User: Which surface does this nanobody cover on its target, a GAF domain-containing protein from Streptomyces?

Target: MNTGRLLLLPDDPEAPERERRLAARGLGAAPVPALDAHAARLAAGAGAPFAGVNFVHTDHQYLAGLHPPGVPAAARRVARAHGFSPYVVVRRKALVLDDVLDYPRFSPNEAVDFSGIRAYLGAPLTDHDGFVLGTLWAAAREPRDWGREALALVKTLAAEVAPLVRGTAGA

Starting nanobody: EVQLQASGGGLVQAGGSLRLSCAASRSVIRYMNVGWYRQAPGKQRELVASIAVGGVTNYPDSVKGRFAISRDNAENTVYLQMNSLKPEDTAVYYCNTEDPFGRSFWGQGTQVTVSS

The two are predicted to dock like this:
């Protein structure tokens, strides 16, 4: 039975163009080892158990980088509505949720109930012309005081992703 | 609270078919990967089919071509169509959901018995 949870996904008029750009680069359909490593750097620096790089497609998200690693390619697809990265992409701004349950806009998200996510820190991944392709994020199943250092770190590391994937074949 | 219920098992002759259902109490199958597993007496539980968010399916060689998994989001149900059944397919069948971070929910099993 549906519990009456609100679906709070924002309109995303840029989704068709994002899909085209991801396809042109060969992104969003397979794990990228360099992005797994990048997620691990964020996880270590932010002190978080989970981190990832996801590209936001029209009908799903793909975890091209993920920490901990070891998740097979087919299992790295998540629902378009899962989690908080779609909000980062549409708003084009970092999102800092020390405890998701403190935010009525985000607390109904299925990532809370089905994945147990309580804390989220995410920054947009911008193309060379400012277009947002996805997010670099860290997360935890307990509340977390992310702080200014972690926010600065995620923004710095997010800015490094676009250069890493411009070559696509060597990522 | 996520609850999964597997059903559709029974006794069937070798060469026959069965369709298993995994009904979810919540919309979880829309958002998570879903798998069918089986466990025969004295054996370890094994994956026999999975369907990812977005519809990508995977099967081990032992059932590939004979089993088909599908998802009906409107009914909150995942199906396992089992064709050309063999006595070695006899097992208790379970469904689960899993996210990429290792959190999972399991249903109770349903017995499938294939007679020769």
């Amino acid at each position: 039975m549906n519990t009456g949870r609100l679906l709070l996904l924002p309109d995303d008029p840029e989704a068709p163009e994002r899909e085209r750009r991801l396809a042109a680069r060969g992104l969003g359909a397979a794990p990228v080892p360099a992005l797994d490593a990048h997620a691990a750097r964020l996880a270590a620096g932010a002190g978080a158990p989970f981190a990832g790089v996801n590209f936001v497609h029209t009908d799903h998200q793909y975890l091209a980088g993920l920490h901990p690693p070891g998740v097979p390619a087919a299992a790295r697809r998540v629902a378009r509505a899962h989690g908080f990265s779609p909000y980062v992409v549409v708003r084009r701004k970092a999102l800092v949720l020390d405890d998701v349950l403190d935010y009525p806009r985000f607390s109904p998200n299925e990532a809370v109930d089905f994945s147990g996510i309580r804390a989220y820190l995410g920054a947009p991944l911008t193309d060379h012309d400012g277009f947002v392709l996805g997010t670099l994020w860290a997360a935890a199943r307990e509340p977390r005081d992310w702080g200014r250092e972690a926010l600065a770190l995620v923004k710095t590391l997010a800015a490094e992703v676009a250069p890493l994937v411009r070559g696509t074949a060597g990522a | 609270e996520v609850q999964l219920q597997a059903s559709g098992g029974g006794l069937v002759q070798a060469g026959g078919s069965l369709r298993l259902s995994c009904a979810a109490s919540r919309s979880v199958i829309r958002y998570m990967n879903v798998g069918w597993y089986r466990q025969a007496p004295g054996k370890q539980r094994e994956l026999v089919a999975s369907i990812a968010v977005g519809g990508v399916t995977n099967y081990p060689d032992s059932v590939k071509g004979r089993f088909a998994i599908s998802r009906d989001n409107a009914e909150n149900t995942v199906y396992l169509q089992m064709n050309s059944l063999k006595p070695e397919d006899t097992a208790v069948y379970y469904c689960n959901t899993e996210d990429p971070f290792g959190r999972s929910f399991w249903g109770q099993g349903t017995q499938v018995t294939v007679s020769s």

Advisor: It covers target strand residues Phe50, Leu63 and Trp137, the stretch from Ala75 to Ala79, a helical patch from Glu110 to Ser115, and Arg141. Numbering runs sequentially along each chain, without an antibody scheme. All structures and outcomes here are model predictions, untested by experiment.

User: The first trial is Met32→Leu, in the binder's CDR1. What happens?

Advisor: The variant is predicted to bind better and becomes the current lead. Methionine only grazes target Phe114, whereas leucine packs against it, suggesting that a branched hydrophobic side chain fits this ring more snugly.

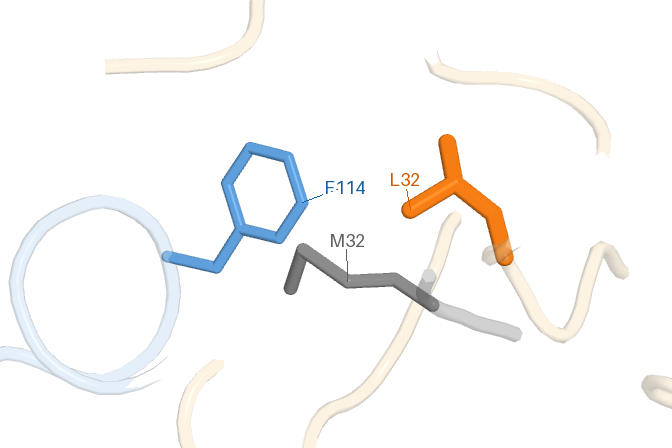
Met32→Leu beside target Phe114, with the old side chain gray, the new one orange and target residues blue. Dashes in these pictures mark polar contacts in a single prediction; the discussion ignores those that don't recur across predictions.

User: What about Ser27→Gln/Glu98→Tyr/Phe101→Ser/Phe105→Leu?

Advisor: It is far less likely to bind, by the model, and has no reliable placement. In the lead, binder Phe101 sits among target Phe50, Ser115, Ile117 and Trp137, while binder Phe105 rests on target Phe114. Removing those rings is a plausible cause, though no substitution is isolated.

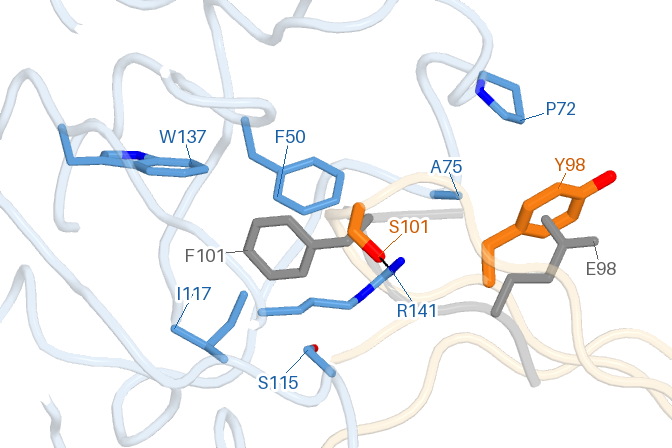
Phe101→Ser and Glu98→Tyr with target Phe50, Pro72, Ala75, Ile117 and Trp137.

User: And Ser27→Asp alone?

Advisor: This is expected to hurt. Neither side chain holds a steady target contact from this CDR1 position, and binder Asn33 even gains a hydrogen bond to the backbone of target Ala75, so the contacts leave the decline unexplained.

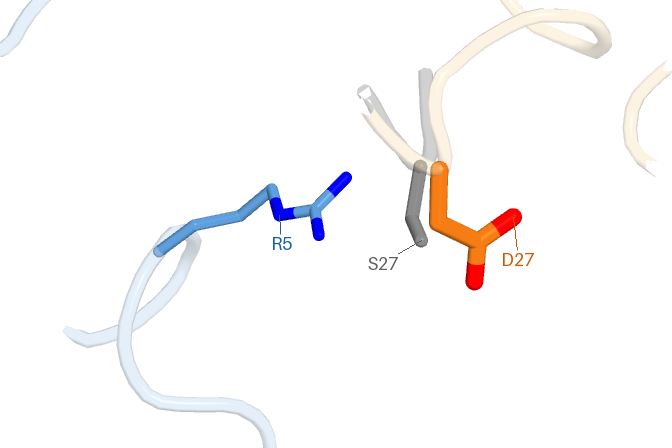
Ser27→Asp with target Arg5.

User: How does Tyr31→Phe/Val53→Thr/Phe101→Ser/Arg103→Val fare?

Advisor: It is predicted to bind much worse, with no dependable pose. In the lead, binder Tyr31 lies against target Ala79 and Glu110, and binder Val53 against target Val78 and Ala79. Valine at 103 removes a positive charge near target Arg141, but any relief may be outweighed by the other changes, including the lost Phe101 ring.

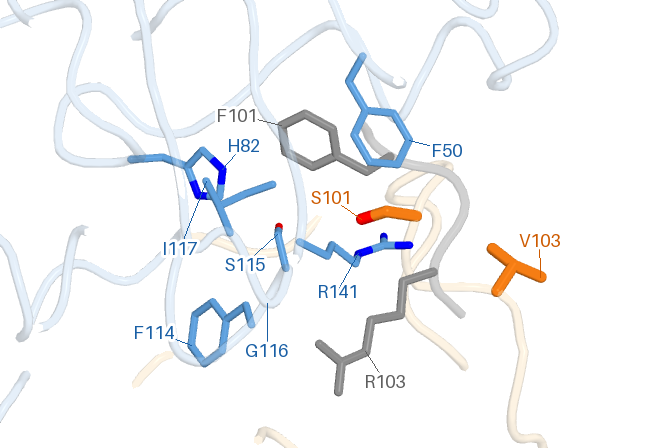
Phe101→Ser and Arg103→Val, overlaid on the earlier pose, with target Phe50, Ile117 and Arg141.

User: What does Asn33→Tyr/Ala52→Gln/Val53→Tyr/Phe101→Gln do?

Advisor: The set is expected to hurt badly, and the binding position becomes uncertain. Binder residues 33, 52 and 53 all adjoin target Arg77, where larger side chains may crowd. Polar glutamine also seems ill suited to the hydrophobic pocket around binder position 101. These effects cannot be separated.

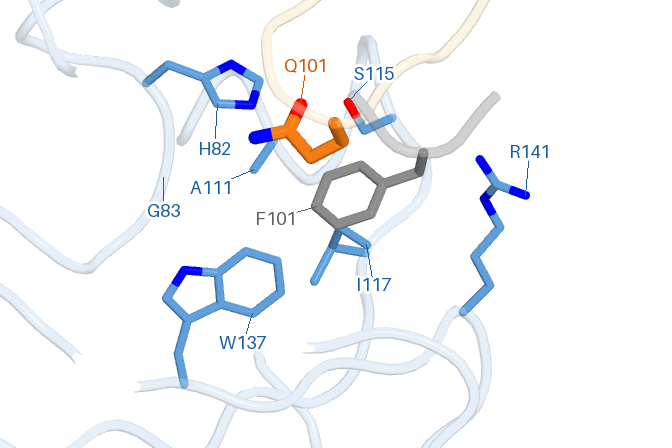
Phe101→Gln, overlaid on the earlier pose, with target His82, Ile117 and Trp137.

User: What about Gly54→Asp in CDR2?

Advisor: It is more likely to bind, by the model, and becomes the current lead. Glycine scarcely reaches target Arg77, but aspartate forms a salt bridge with it and packs against target His60. The charge pairing probably outweighs the loss of binder Val53's backbone hydrogen bond to that arginine.

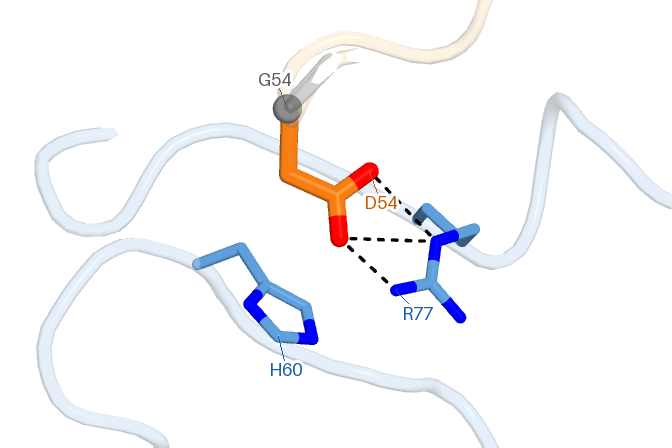
Gly54→Asp with target His60 and Arg77.

User: And Gly102→Phe in CDR3?

Advisor: Predicted binding is much worse, and no convincing pose emerges. Glycine just brushes target Val71. In this lead, the loop may have trouble accommodating a bulky ring.

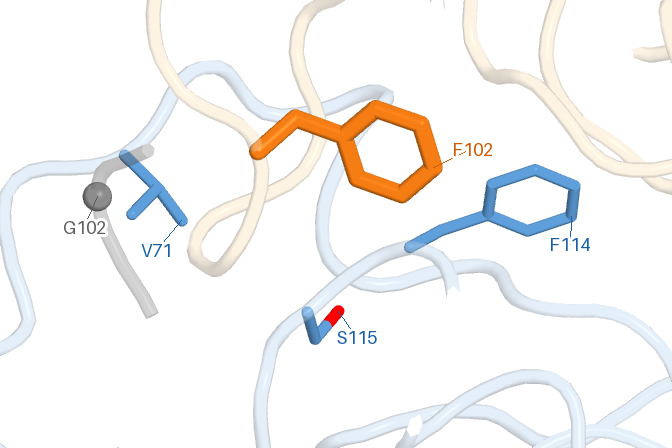
Gly102→Phe, overlaid on the earlier pose, with target Val71, Phe114 and Ser115.

User: What happens with Arg30→Gly/Tyr31→His/Glu98→Leu/Gly102→Phe?

Advisor: This combination is predicted to bind better, and the whole set enters the current lead. Binder His31 gives up tyrosine's backbone bond to target Ala79 but hydrogen-bonds to target Glu110. Binder Leu98 packs on target Ala75, where glutamate lay on target Pro72, and position 30 loses only a faint contact.

Binder Phe102 now lies across target Pro68, Gly70 and Val71. Since that substitution is unfavorable alone, its effect evidently depends on its companions, though which one matters is unresolved.

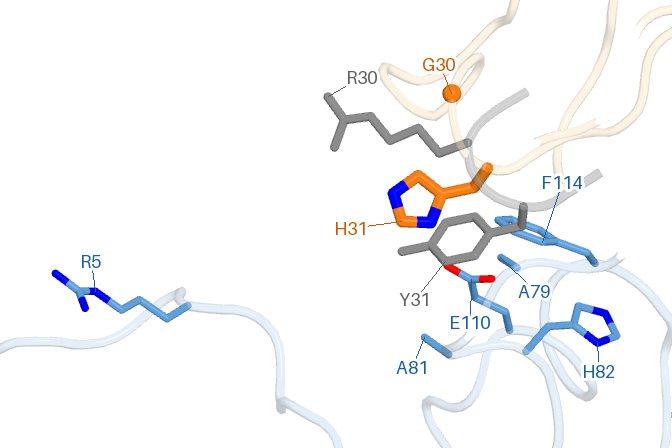
Tyr31→His and Arg30→Gly with target Ala79, Glu110 and Phe114.

User: How about His31→Leu/Ala52→Ser/Val56→Ala?

Advisor: Binding is far less likely, by the model, which finds no trustworthy arrangement. Leucine cannot reproduce histidine's hydrogen bond to target Glu110. The CDR2 substitutions also alter side chains packed against target Arg77, so the cause may be shared.

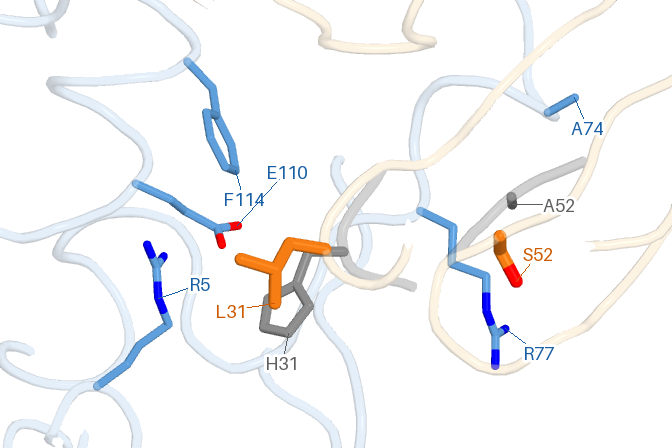
His31→Leu and Ala52→Ser with target Ala74, Arg77 and Glu110.

User: What does Phe102→Tyr do?

Advisor: It is expected to hurt greatly. The ring leaves target Pro68, Gly70 and Val71 for target Phe114 and Ser115, and binder Pro100 loses target Val78. The added hydroxyl may fit poorly against the original nonpolar patch, shifting the loop.

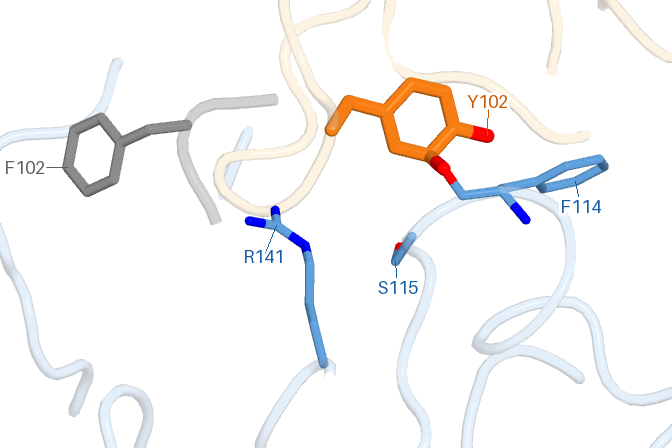
Phe102→Tyr, with the old binder overlaid on the new pose, near target Phe114, Ser115 and Arg141.

User: And Val28→Pro/Asn58→Thr/Ser104→Asp?

Advisor: These are expected to help, and they carry forward into the current lead. None of the new side chains touches the target steadily. Binder Ser27 takes over Val28's contact with target Phe114, while binder Arg26 loses its salt bridge to target Asp113. A change in loop shape is possible, but the contacts offer no clear explanation.

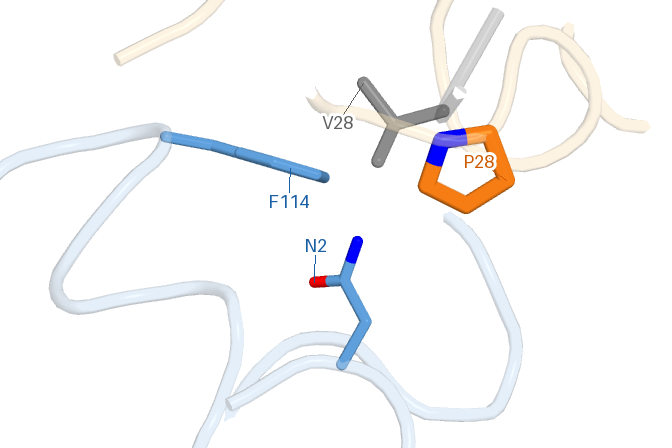
Val28→Pro with target Asn2 and Phe114.

User: How does Ala52→Ile fare?

Advisor: The variant is predicted to bind far worse and lacks a reliable pose. Alanine tucks against target Ala74 and Arg77, in a space probably too tight for isoleucine.

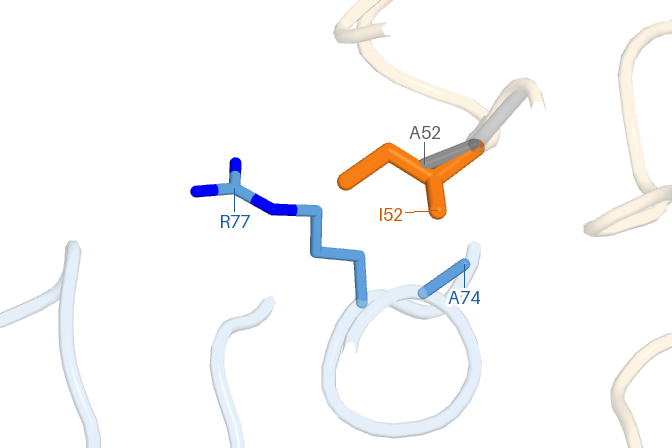
Ala52→Ile, overlaid on the earlier pose, with target Ala74 and Arg77.

User: What about His31→Phe/Leu98→Glu/Pro100→Leu/Phe102→Gly?

Advisor: By the model, it is much less likely to bind, with no settled placement. It removes the histidine that bonds to target Glu110, the ring on target Val71 and the proline against target Leu63 and Val78. It also puts a charge beside target Pro72 and Ala75. Any of these could contribute.

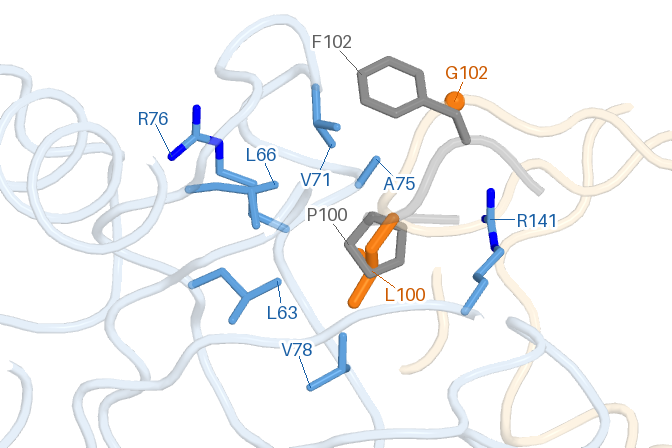
Pro100→Leu and Phe102→Gly with target Leu63, Leu66, Val71 and Val78.

User: And Arg26→His/Leu32→Phe/Phe105→His?

Advisor: Together they are expected to hurt considerably. Position 26 has no steady contact either way, and binder Phe32 still meets target Phe114. However, binder residues 105 and 2 lose that ring, and binder His31 loses its bond to target Glu110. The packing around the ring seems disturbed, though no single substitution can be blamed.

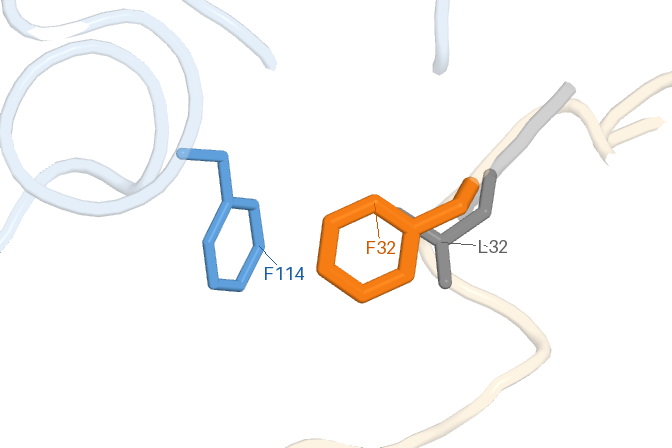
Leu32→Phe with target Phe114.

User: What happens with Phe101→Met?

Advisor: It is predicted to bind much worse. Methionine keeps target Phe50, Ser115 and Ile117, as well as the backbone bond to target Arg141, and reaches target Ala139. But it loses target Trp137, and binder Phe102 slips off target Pro68 and Gly70. Hydrophobicity alone appears insufficient, perhaps because a flat, rigid ring fills the pocket better.

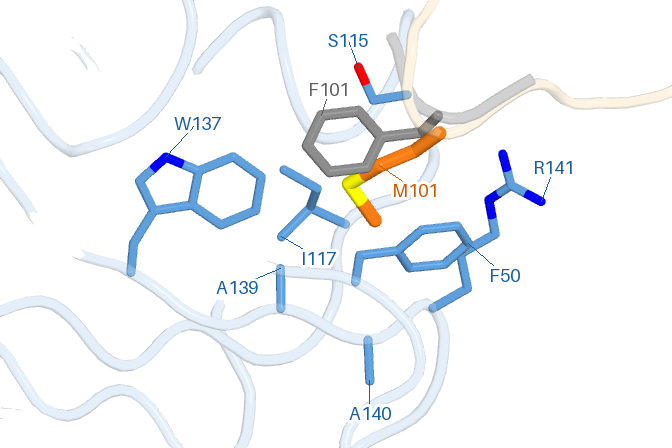
Phe101→Met with target Phe50, Ile117, Trp137 and Ala139.

User: How about Ser50→Ala/Phe101→Tyr/Arg103→Tyr?

Advisor: This is far less likely to bind, by the model. Binder Tyr101 keeps the pocket contacts and adds target His82, while position 50 loses only a marginal contact. Tyrosine at 103 lacks arginine's hydrogen bonds to the backbone of target Asp113 and Phe114. That loss may matter, but a poorly accommodated hydroxyl at 101 is also possible.

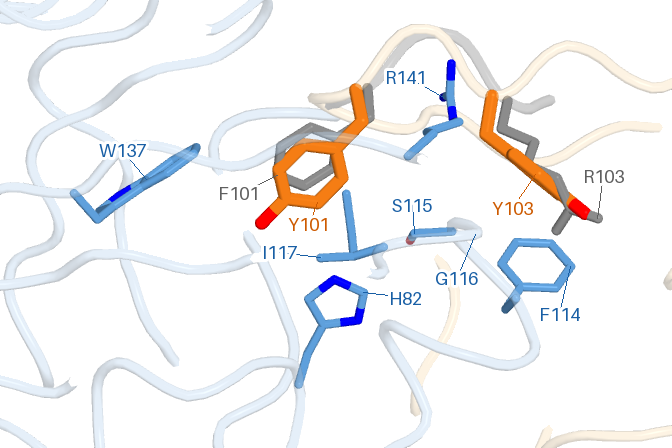
Phe101→Tyr and Arg103→Tyr with target His82, Phe114, Trp137 and Arg141.

User: And Phe105→Ala?

Advisor: It is expected to hurt substantially. Phenylalanine packs against target Phe114, and alanine makes no steady contact. Farther away, binder Asp54 loses its hydrogen bond to target His60, suggesting that the ring helps position the whole nanobody.

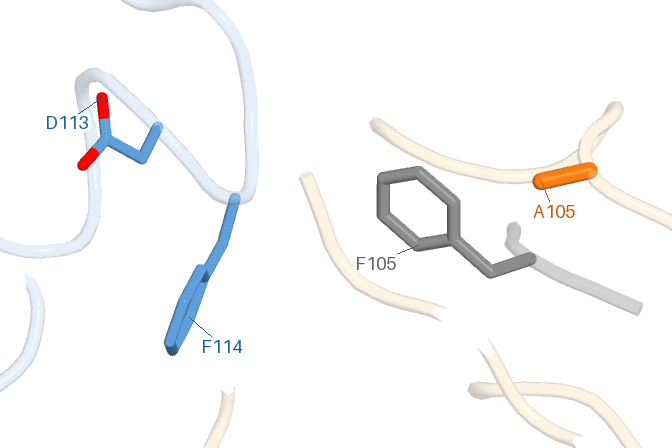
Phe105→Ala with target Asp113 and Phe114.

User: What does His31→Tyr/Asp99→Asn/Pro100→Ala do?

Advisor: Predicted binding is far worse. Binder Tyr31 only skims target Glu110, and binder Asn99 lacks aspartate's hydrogen bond to target Ser115. Binder Ala100 touches target Leu66 instead of Leu63 and Val78. Both loops seem to lose their footing, though the individual effects are unknown.

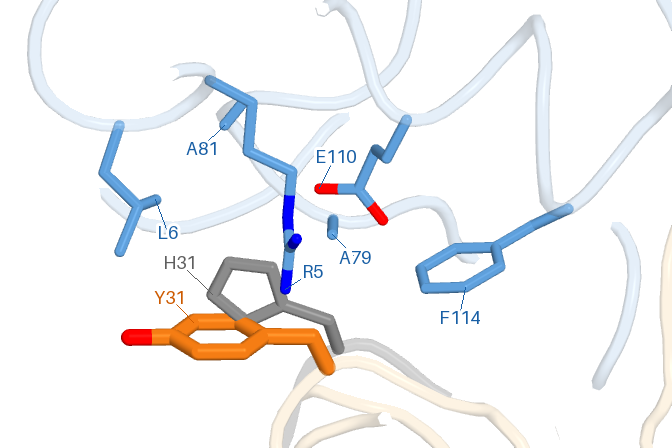
His31→Tyr with target Arg5, Leu6, Ala79 and Glu110.

User: Which design comes out best overall?

Advisor: It is the lead carrying Val28→Pro/Arg30→Gly/Tyr31→His/Met32→Leu/Gly54→Asp/Asn58→Thr/Glu98→Leu/Gly102→Phe/Ser104→Asp. It is predicted to bind far better than the start, with a confidently modelled interface.

Final nanobody: EVQLQASGGGLVQAGGSLRLSCAASRSPIGHLNVGWYRQAPGKQRELVASIAVDGVTTYPDSVKGRFAISRDNAENTVYLQMNSLKPEDTAVYYCNTLDPFFRDFWGQGTQVTVSS

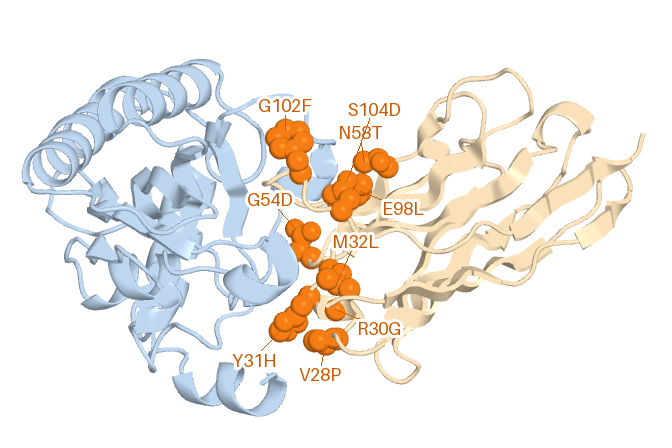
The whole final complex, with the target pale blue, the binder pale orange and side chains that differ from the start as orange spheres.

User: What does this target want from a binder?

Advisor: The predictions favor phenylalanine at binder position 101, in the pocket of target Phe50, Ile117 and Trp137, with Leu32 and Phe105 against target Phe114. In CDR2, they favor a small residue at 52 and aspartate at 54 to pair with target Arg77. Phenylalanine at 102 suits the target loop from Pro68 to Val71, but is favored only after arriving with Gly30, His31 and Leu98.

Support is less direct for keeping binder Pro100 against target Leu63 and Val78, and for the hydrogen bonds from binder His31 to target Glu110, Asp99 to target Ser115, and Arg103 to the target backbone, because these positions change only in combinations.

On the binder, the predictions argue against bulk at 52, losing the ring at 101 or 105, a hydroxyl on the ring at 102, and aspartate at 27.